# Mutating a minibinder against a bacterial DUF6817 protein

The target was a bacterial DUF6817 domain-containing protein, possibly just one domain of a longer chain. The site was a largely hydrophobic surface made of helices and their connecting loops, and the binder was a 70-residue minibinder with three helices.

Target sequence: MEARPILSAASGPLTTLLHHLGAAGVTHSGRTLLEHLAGTAALLRQWGCSEHVAAAGMYHSIYGTNAFSFACQSPQLREEIVAAIGREAEHLVYLFAISHRPSAWLTAFHEGSVVSRLDGSRHPVTGEQLRELIAIECANLVEQGAVAGFVEALLKLPASHRQALISAEVHEGIIQLTEERTK

Starting binder: SDEDLSPEERAERRRQQYEQVGLLLRSFIAAAEQGDPERVERLERLLLRAAEGDEALRALIREAVAEIKQ

Predicted structure:
């Protein structure tokens, strides 16, 4: 049976919708939102992150404003997102969404938890989850060329401190990409 | 409340809404290509929820979903 990708066969309504979304979603760089989200996930895969981390990178803003922002507190909505992307990915997306970023990652490193910006509740974060959250933050920022600030500060840390926050593969990936852009 | 938002704030909310719809649409298409009818159904509901309050966008989503399901 020959595969027929939906996007390559698209006409009419799907093309109209994609055009409508693209016209409204073009960023300062001229990139579409889909290119940014797919690029974030692709960087995470290139950096050796697991598929659930890449999925979390792709979905990292799903609990933003509008219909989903207050639904972060709805177990029913969260379970629908879990069904779409997996429980491990959704958990990272949820922690990412409720955190005051990027300052929450320093707090999580010292305290083993993040504090929800929504209601002040405390949510435990393992060292592995923290590294995954920081990788997602870095991929999101690096994909947009926004390396000044958090990413730059992370790269300037001594190796002993940095190794607790990102893997060697993530660190190498960031360095390689930022050196390519500096040329 | 939404009725007190500045024009800039309203534009930013619309951009975020459209980002969410685009993300869910990509996942919907992937689920449809994989032949996963349970995920297709859930993603359709999430697409329409993401477009809540924008009837023109909801109509476009319904038409695109109908095309993809054919």
């Amino acid at each position: 049976m020959e595969a027929r990708p939906i996007l390559s066969a698209a006409s009419g309504p799907l093309t109209t919708l994609l055009h409508h979304l693209g016209a409204a979603g073009v960023t300062h760089s001229g990139r579409t939102l889909l290119e940014h989200l797919a690029g974030t996930a692709a960087l995470l895969r290139q950096w050796g992150c697991s598929e659930h981390v890449a999925a979390a990178g792709m979905y990292h803003s799903i609990y933003g404003t509008n219909a989903f922002s207050f639904a972060c507190q709805s177990p029913q909505l969260r379970e629908e997102i879990v069904a779409a992307i997996g429980r491990e990915a959704e958990h990272l997306v949820y922690l990412f969404a409720i955190s005051h970023r990027p300052s929450a990652w320093l707090t999580a490193f010292h305290e083993g938890s993040v504090v929800s910006r929504l209601d002040g509740s405390r949510h435990p974060v393992t060292g592995e989850q923290l590294r995954e959250l920081i990788a997602i933050e870095c991929a999101n920022l690096v994909e947009q060329g926004a390396v000044a600030g958090f990413v730059e500060a992370l790269l300037k840390l001594p190796a002993s401190h940095r190794q607790a926050l990102i893997s060697a593969e993530v660190h190498e990936g960031i360095i390689q990409l930022t050196e390519e852009r500096t040329k | 409340s939404d009725e007190d938002l500045s024009p800039e704030e309203r534009a930013e909310r619309r951009r975020q809404q459209y980002e969410q719809v685009g993300l869910l649409l990509r996942s919907f298409i992937a689920a449809a290509e994989q032949g996963d009818p349970e995920r297709v159904e859930r993603l359709e509901r999430l697409l329409l929820r993401a477009a809540e309050g924008d009837e023109a966008l909801r109509a476009l989503i319904r038409e695109a979903v109908a095309e993809i399901k054919q």

At the outset, the binder's first helix lay across target residues including Leu21, Leu33, Tyr59 and Ile62. Its second helix met the target's Phe68 and the stretch from Leu77 to Ala84, while its third covered Pro13, Leu14 and Leu17.

All structures and outcomes here were computed, so "more tightly" and "more weakly" describe predictions rather than measured affinities. Each trial mutated the best design so far, called the template, and was compared with it.

Trial 1. Lysine in place of Arg39, together with methionine in place of Leu46, was predicted to impair binding. Arg39 had hydrogen-bonded to the backbone of the target's Ala84, which the shorter lysine only grazed. Leu46, also on the second helix, had nestled against the target's Phe68, Glu80 and Ile81, whereas methionine kept only Glu80. Either loss could have mattered, and the starting design remained the template.

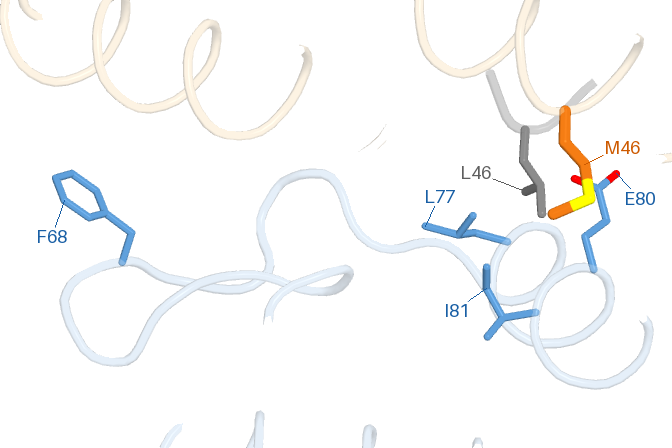
Methionine (orange) in place of the binder's Leu46 (gray), with the target's Phe68, Leu77, Glu80 and Ile81 in blue. Dashes in these pictures mark polar contacts in a single prediction; a bond that most other predictions lack is treated as absent in the text.

Trial 2. With lysine in place of Ala31, the binder was predicted to bind more tightly. This first-helix alanine had made no steady contact with the target, and lysine merely brushed the target's Ala83. Elsewhere, the binder's Gln16, Leu43 and Leu46 picked up the target's Phe70, Glu80 and Gln76, respectively, while its Leu23 let go of Met58. The benefit may therefore have been indirect. This variant became the template.

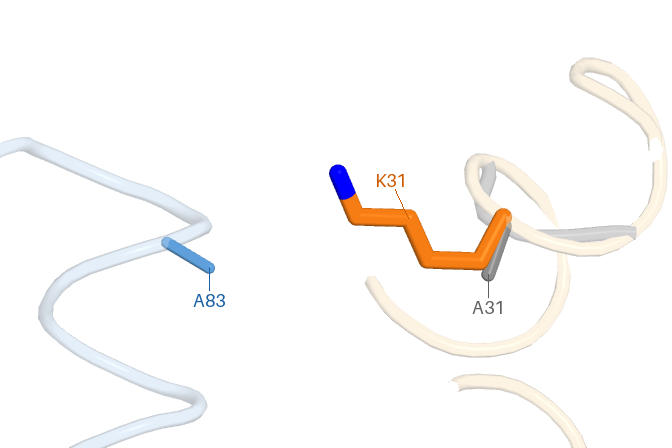
Lysine in place of Ala31 near the target's Ala83, with the old binder laid onto the new pose.

Trial 3. Lysine in place of Leu60 was predicted to bind far more weakly. From the third helix, the leucine had rested against the target's Thr16, Leu17 and His20. The variant could not be placed on the target with confidence, leaving no new contacts to inspect. Trading a hydrophobic side chain for a charged one may have been costly in this template, which was kept.

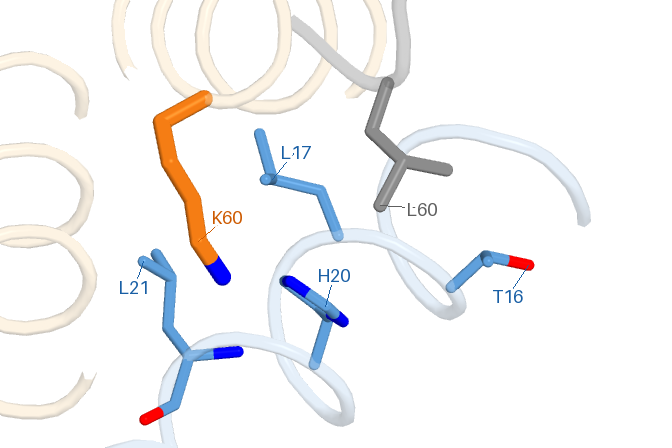
Lysine in place of Leu60, laid onto the earlier pose beside the target's Thr16, Leu17, His20 and Leu21.

Trial 4. Serine in place of Gln16 and leucine in place of Glu67 together left predicted binding about the same. On the first helix, Gln16 had touched the target's Thr65, Phe68 and Phe70 and hydrogen-bonded to the Phe68 backbone; the small serine only skimmed Gly64 and Thr65. On the third helix, Glu67 had contacted the target's Pro13 and hydrogen-bonded to the Leu14 backbone, while leucine met Ser11 instead. Both hydrogen bonds seemed dispensable, although the mutations could have offset each other. Neither was carried forward.

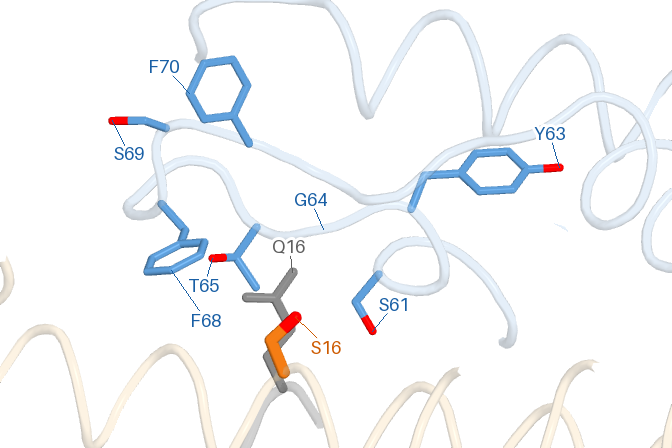
Serine in place of Gln16, with target residues including Gly64, Thr65, Phe68 and Phe70.

Trial 5. Putting leucine in place of Gln20 was predicted to impair binding severely. This first-helix glutamine had hydrogen-bonded to the backbone of the target's Ile62. Leucine touched Ile62, Thr65 and Phe68, but its side chain cannot form such a bond. The binder also shifted, and its Leu23 lost the target's Ile62 as other contacts came and went. The polar link may have helped seat this template, which stayed unchanged.

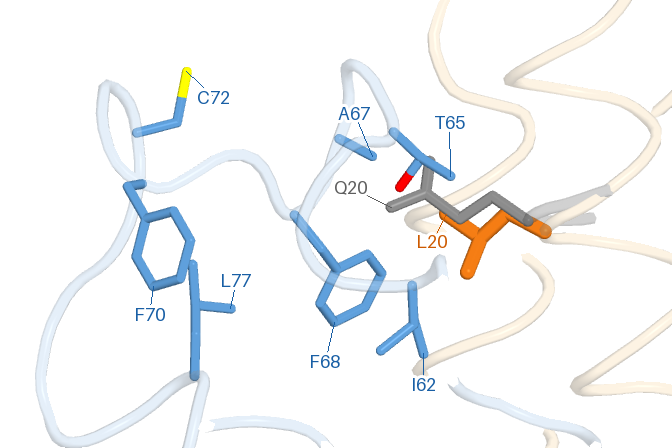
Leucine in place of Gln20, with target residues including Ile62, Thr65 and Phe68.

Trial 6. Glycine in place of Glu67 gave a binder predicted to bind much more weakly, and it was dropped. No reliable pose emerged to show what became of the contacts with the target's Pro13 and Leu14. Leucine had been tolerated here in trial 4, so the lost hydrogen bond alone was an unlikely explanation. Glycine offers no side chain and tends to destabilize helices, either of which could have hurt.

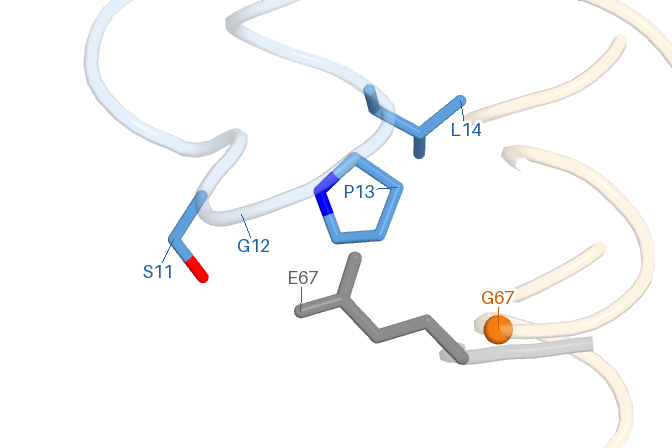
Glycine in place of Glu67, with the target's Ser11, Gly12, Pro13 and Leu14.

Trial 7. A large drop in predicted binding came with aspartate in place of Glu19. The glutamate had reached from the first helix to the target's Leu33 and Leu37 and hydrogen-bonded to Ser61. Aspartate, with the same charge but one carbon fewer, retained only Leu33. Reach probably mattered, as might aspartate's poorer fit in helices. The template kept Glu19.

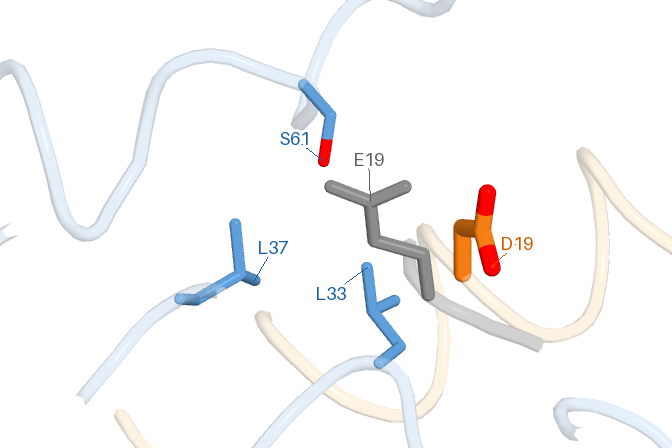
Aspartate in place of Glu19, with the target's Leu33, Leu37 and Ser61.

Trial 8. The variant with valine in place of Leu43 was predicted to bind more weakly. Leucine had leaned from the second helix onto the target's Glu80, which valine scarcely reached. The binder's Glu12 and Gln16 also lost the target's Phe68 and Phe70, respectively. Valine was perhaps too short to fill this space, and it was not adopted.

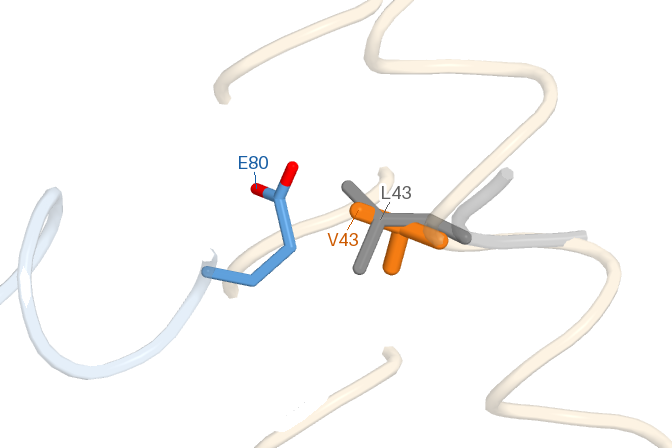
Valine in place of Leu43, beside the target's Glu80.

Trial 9. Alanine in place of Arg42 was predicted to improve binding. The arginine, on the second helix, had formed a salt bridge with the target's Glu80; alanine instead sat against Ala83 and Ala84. The pose shifted, bringing the binder's Leu23 onto the target's Leu34 and Met58, and its Leu24 onto Phe68. Some first-helix contacts disappeared, including Glu19's hydrogen bond to the target's Ser61. A small side chain may have allowed a hydrophobic fit worth more than the salt bridge. This became the template.

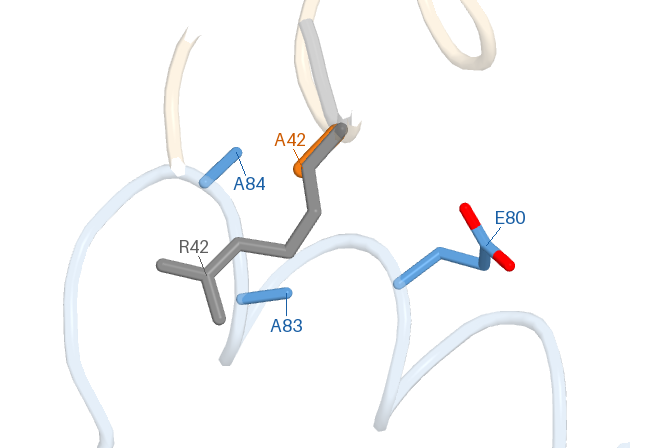
Alanine in place of Arg42 with the target's Glu80, Ala83 and Ala84, the old binder laid onto the new pose.

Trial 10. Combining isoleucine in place of Leu24 with valine in place of Leu60 was predicted to impair binding greatly. The binder's Leu24 had lain against the target's Tyr59 and Phe68, and its Leu60 against Thr16 and His20. The variant's placement was too uncertain to interpret. Both replacements branch close to the backbone, which suits helices less well and changes their fit, but neither could be blamed individually. Both were discarded.

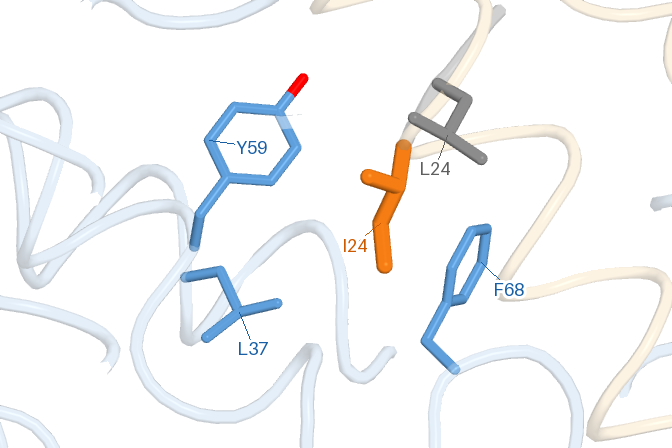
Isoleucine in place of Leu24, laid onto the earlier pose with the target's Leu37, Tyr59 and Phe68.

Trial 11. With glutamine in place of Arg49, predicted binding fell sharply. The arginine had stretched from the second helix along the target's Phe68 and Leu77, a reminder that a long charged side chain can also supply nonpolar surface. No dependable pose was found for the variant. Glutamine's shorter reach or missing charge may have been responsible, and Arg49 stayed.

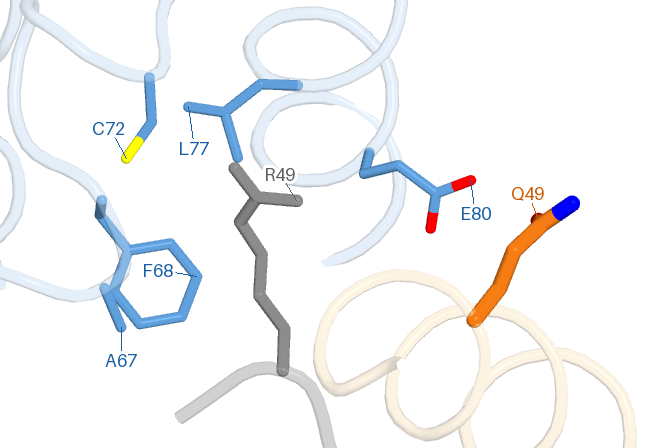
Glutamine in place of Arg49, laid onto the earlier pose with target residues including Phe68 and Leu77.

Trial 12. Tyrosine in place of Arg49 was predicted to bind far more weakly as well. The ring kept the target's Leu77 but missed Phe68, and the binder's Leu24 and Ala50 lost Phe68 too. Taken with glutamine, this suggested that the position needed arginine's flexible length or charge, rather than bulk alone. The template was retained.

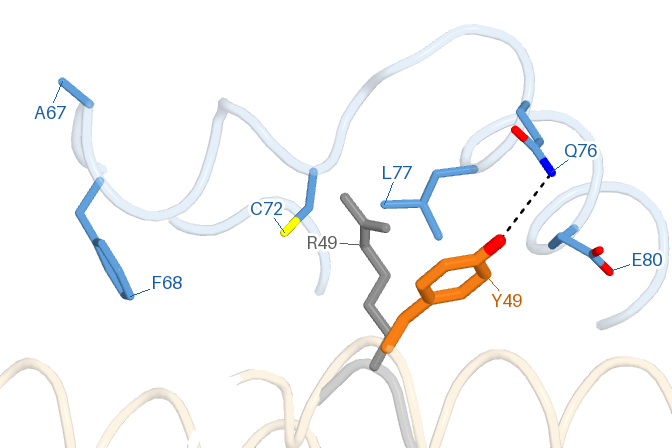
Tyrosine in place of Arg49, with target residues including Ala67, Phe68 and Leu77.

Trial 13. Phenylalanine in place of Leu43, paired with lysine in place of Leu60, was predicted to bind more tightly. In this template Leu43 had touched only the target's Ala84, while the larger ring spanned Tyr59, Ala84 and Ile85. Lysine kept the target's His20 but gave up Thr16, and the backbone of the binder's Leu23 gained a hydrogen bond to Tyr59. Better filling at position 43 would fit the valine result, but the pair's contributions were not separated. Lys60 had fared badly in trial 3, so its effect apparently depended on its surroundings. Both mutations entered the template.

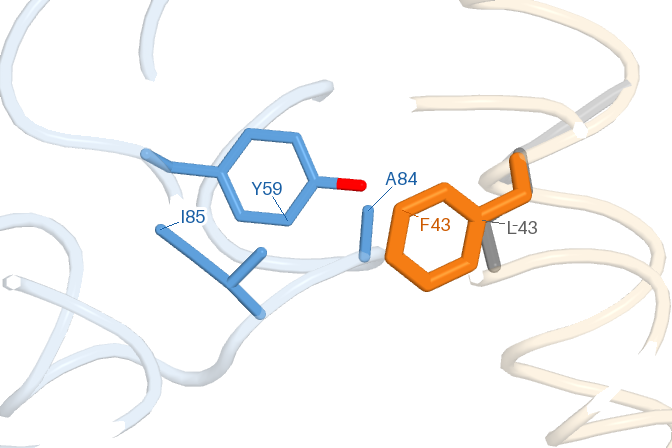
Phenylalanine in place of Leu43, with the target's Tyr59, Ala84 and Ile85.

Trial 14. Glutamine in place of Glu19 plus glutamate in place of Ala56 made little difference to predicted binding. Glutamine preserved the contact with the target's Leu33, and third-helix position 56 had no steady target contact before or after. The binder's Glu33 and Ile68 lost the target's Pro5 and Ile6, respectively, without evident cost. The template stood.

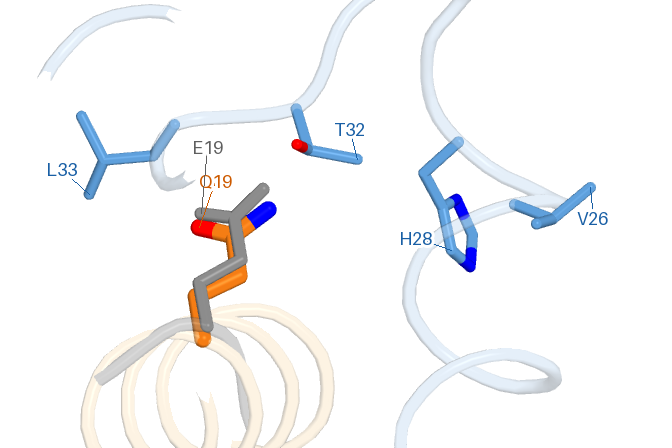
Glutamine in place of Glu19, with the target's Val26, His28, Thr32 and Leu33.

Trial 15. On its own, glutamine in place of Glu19 left predicted binding essentially unchanged and was not kept. It again met the target's Leu33, while the binder's Glu33 again lost Pro5. Set beside the aspartate result, obtained on an earlier template, this suggested that length counted for more than charge at position 19.

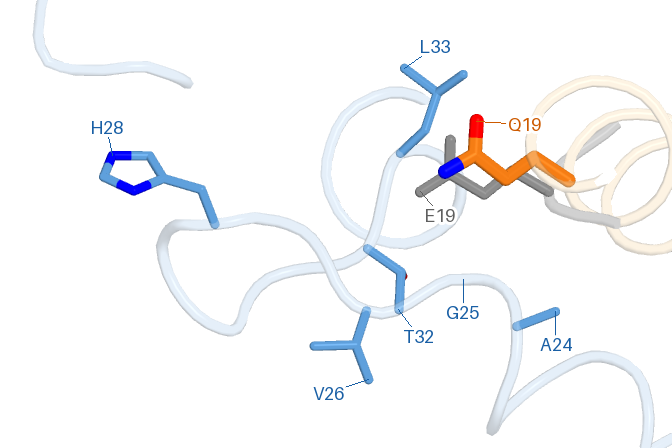
Glutamine in place of Glu19, with target residues including Ala24, His28, Thr32 and Leu33.

The best design overall came from trial 13. It carried lysine in place of Ala31, alanine in place of Arg42, phenylalanine in place of Leu43 and lysine in place of Leu60. It was predicted to bind far more tightly than the starting binder, with a confidently modelled interface.

Final binder: SDEDLSPEERAERRRQQYEQVGLLLRSFIAKAEQGDPERVEAFERLLLRAAEGDEALRAKIREAVAEIKQ

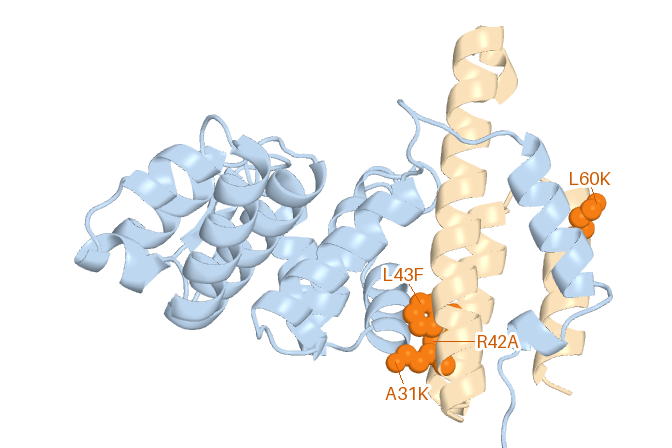
The final complex, with the target in pale blue, the binder in pale orange and the side chains that differ from the start as orange spheres.

For this target, the predictions favored hydrophobic coverage around Tyr59 and Phe68, supplied by the binder's Leu23, Leu24, Phe43, Leu46 and Ala50. They favored a small residue at binder position 42, facing the target's Ala83 and Ala84, a large hydrophobic one at 43, and arginine at 49, along Phe68 and Leu77. Position 19 accepted glutamate or glutamine, and lysine at 31 helped for unclear reasons. The binder's Leu25, Ile29, Ile61, Ala64 and Ile68 covered the target's Ile6, Leu14 and Leu17 in the model, but were never varied.

The predictions argued against aspartate at binder position 19, leucine at 20, valine at 43, glutamine or tyrosine at 49, and glycine at 67. They also disfavored two pairs: Lys39 with Met46, and Ile24 with Val60. Lysine at 60 was favored only in the company of Ala42 and Phe43.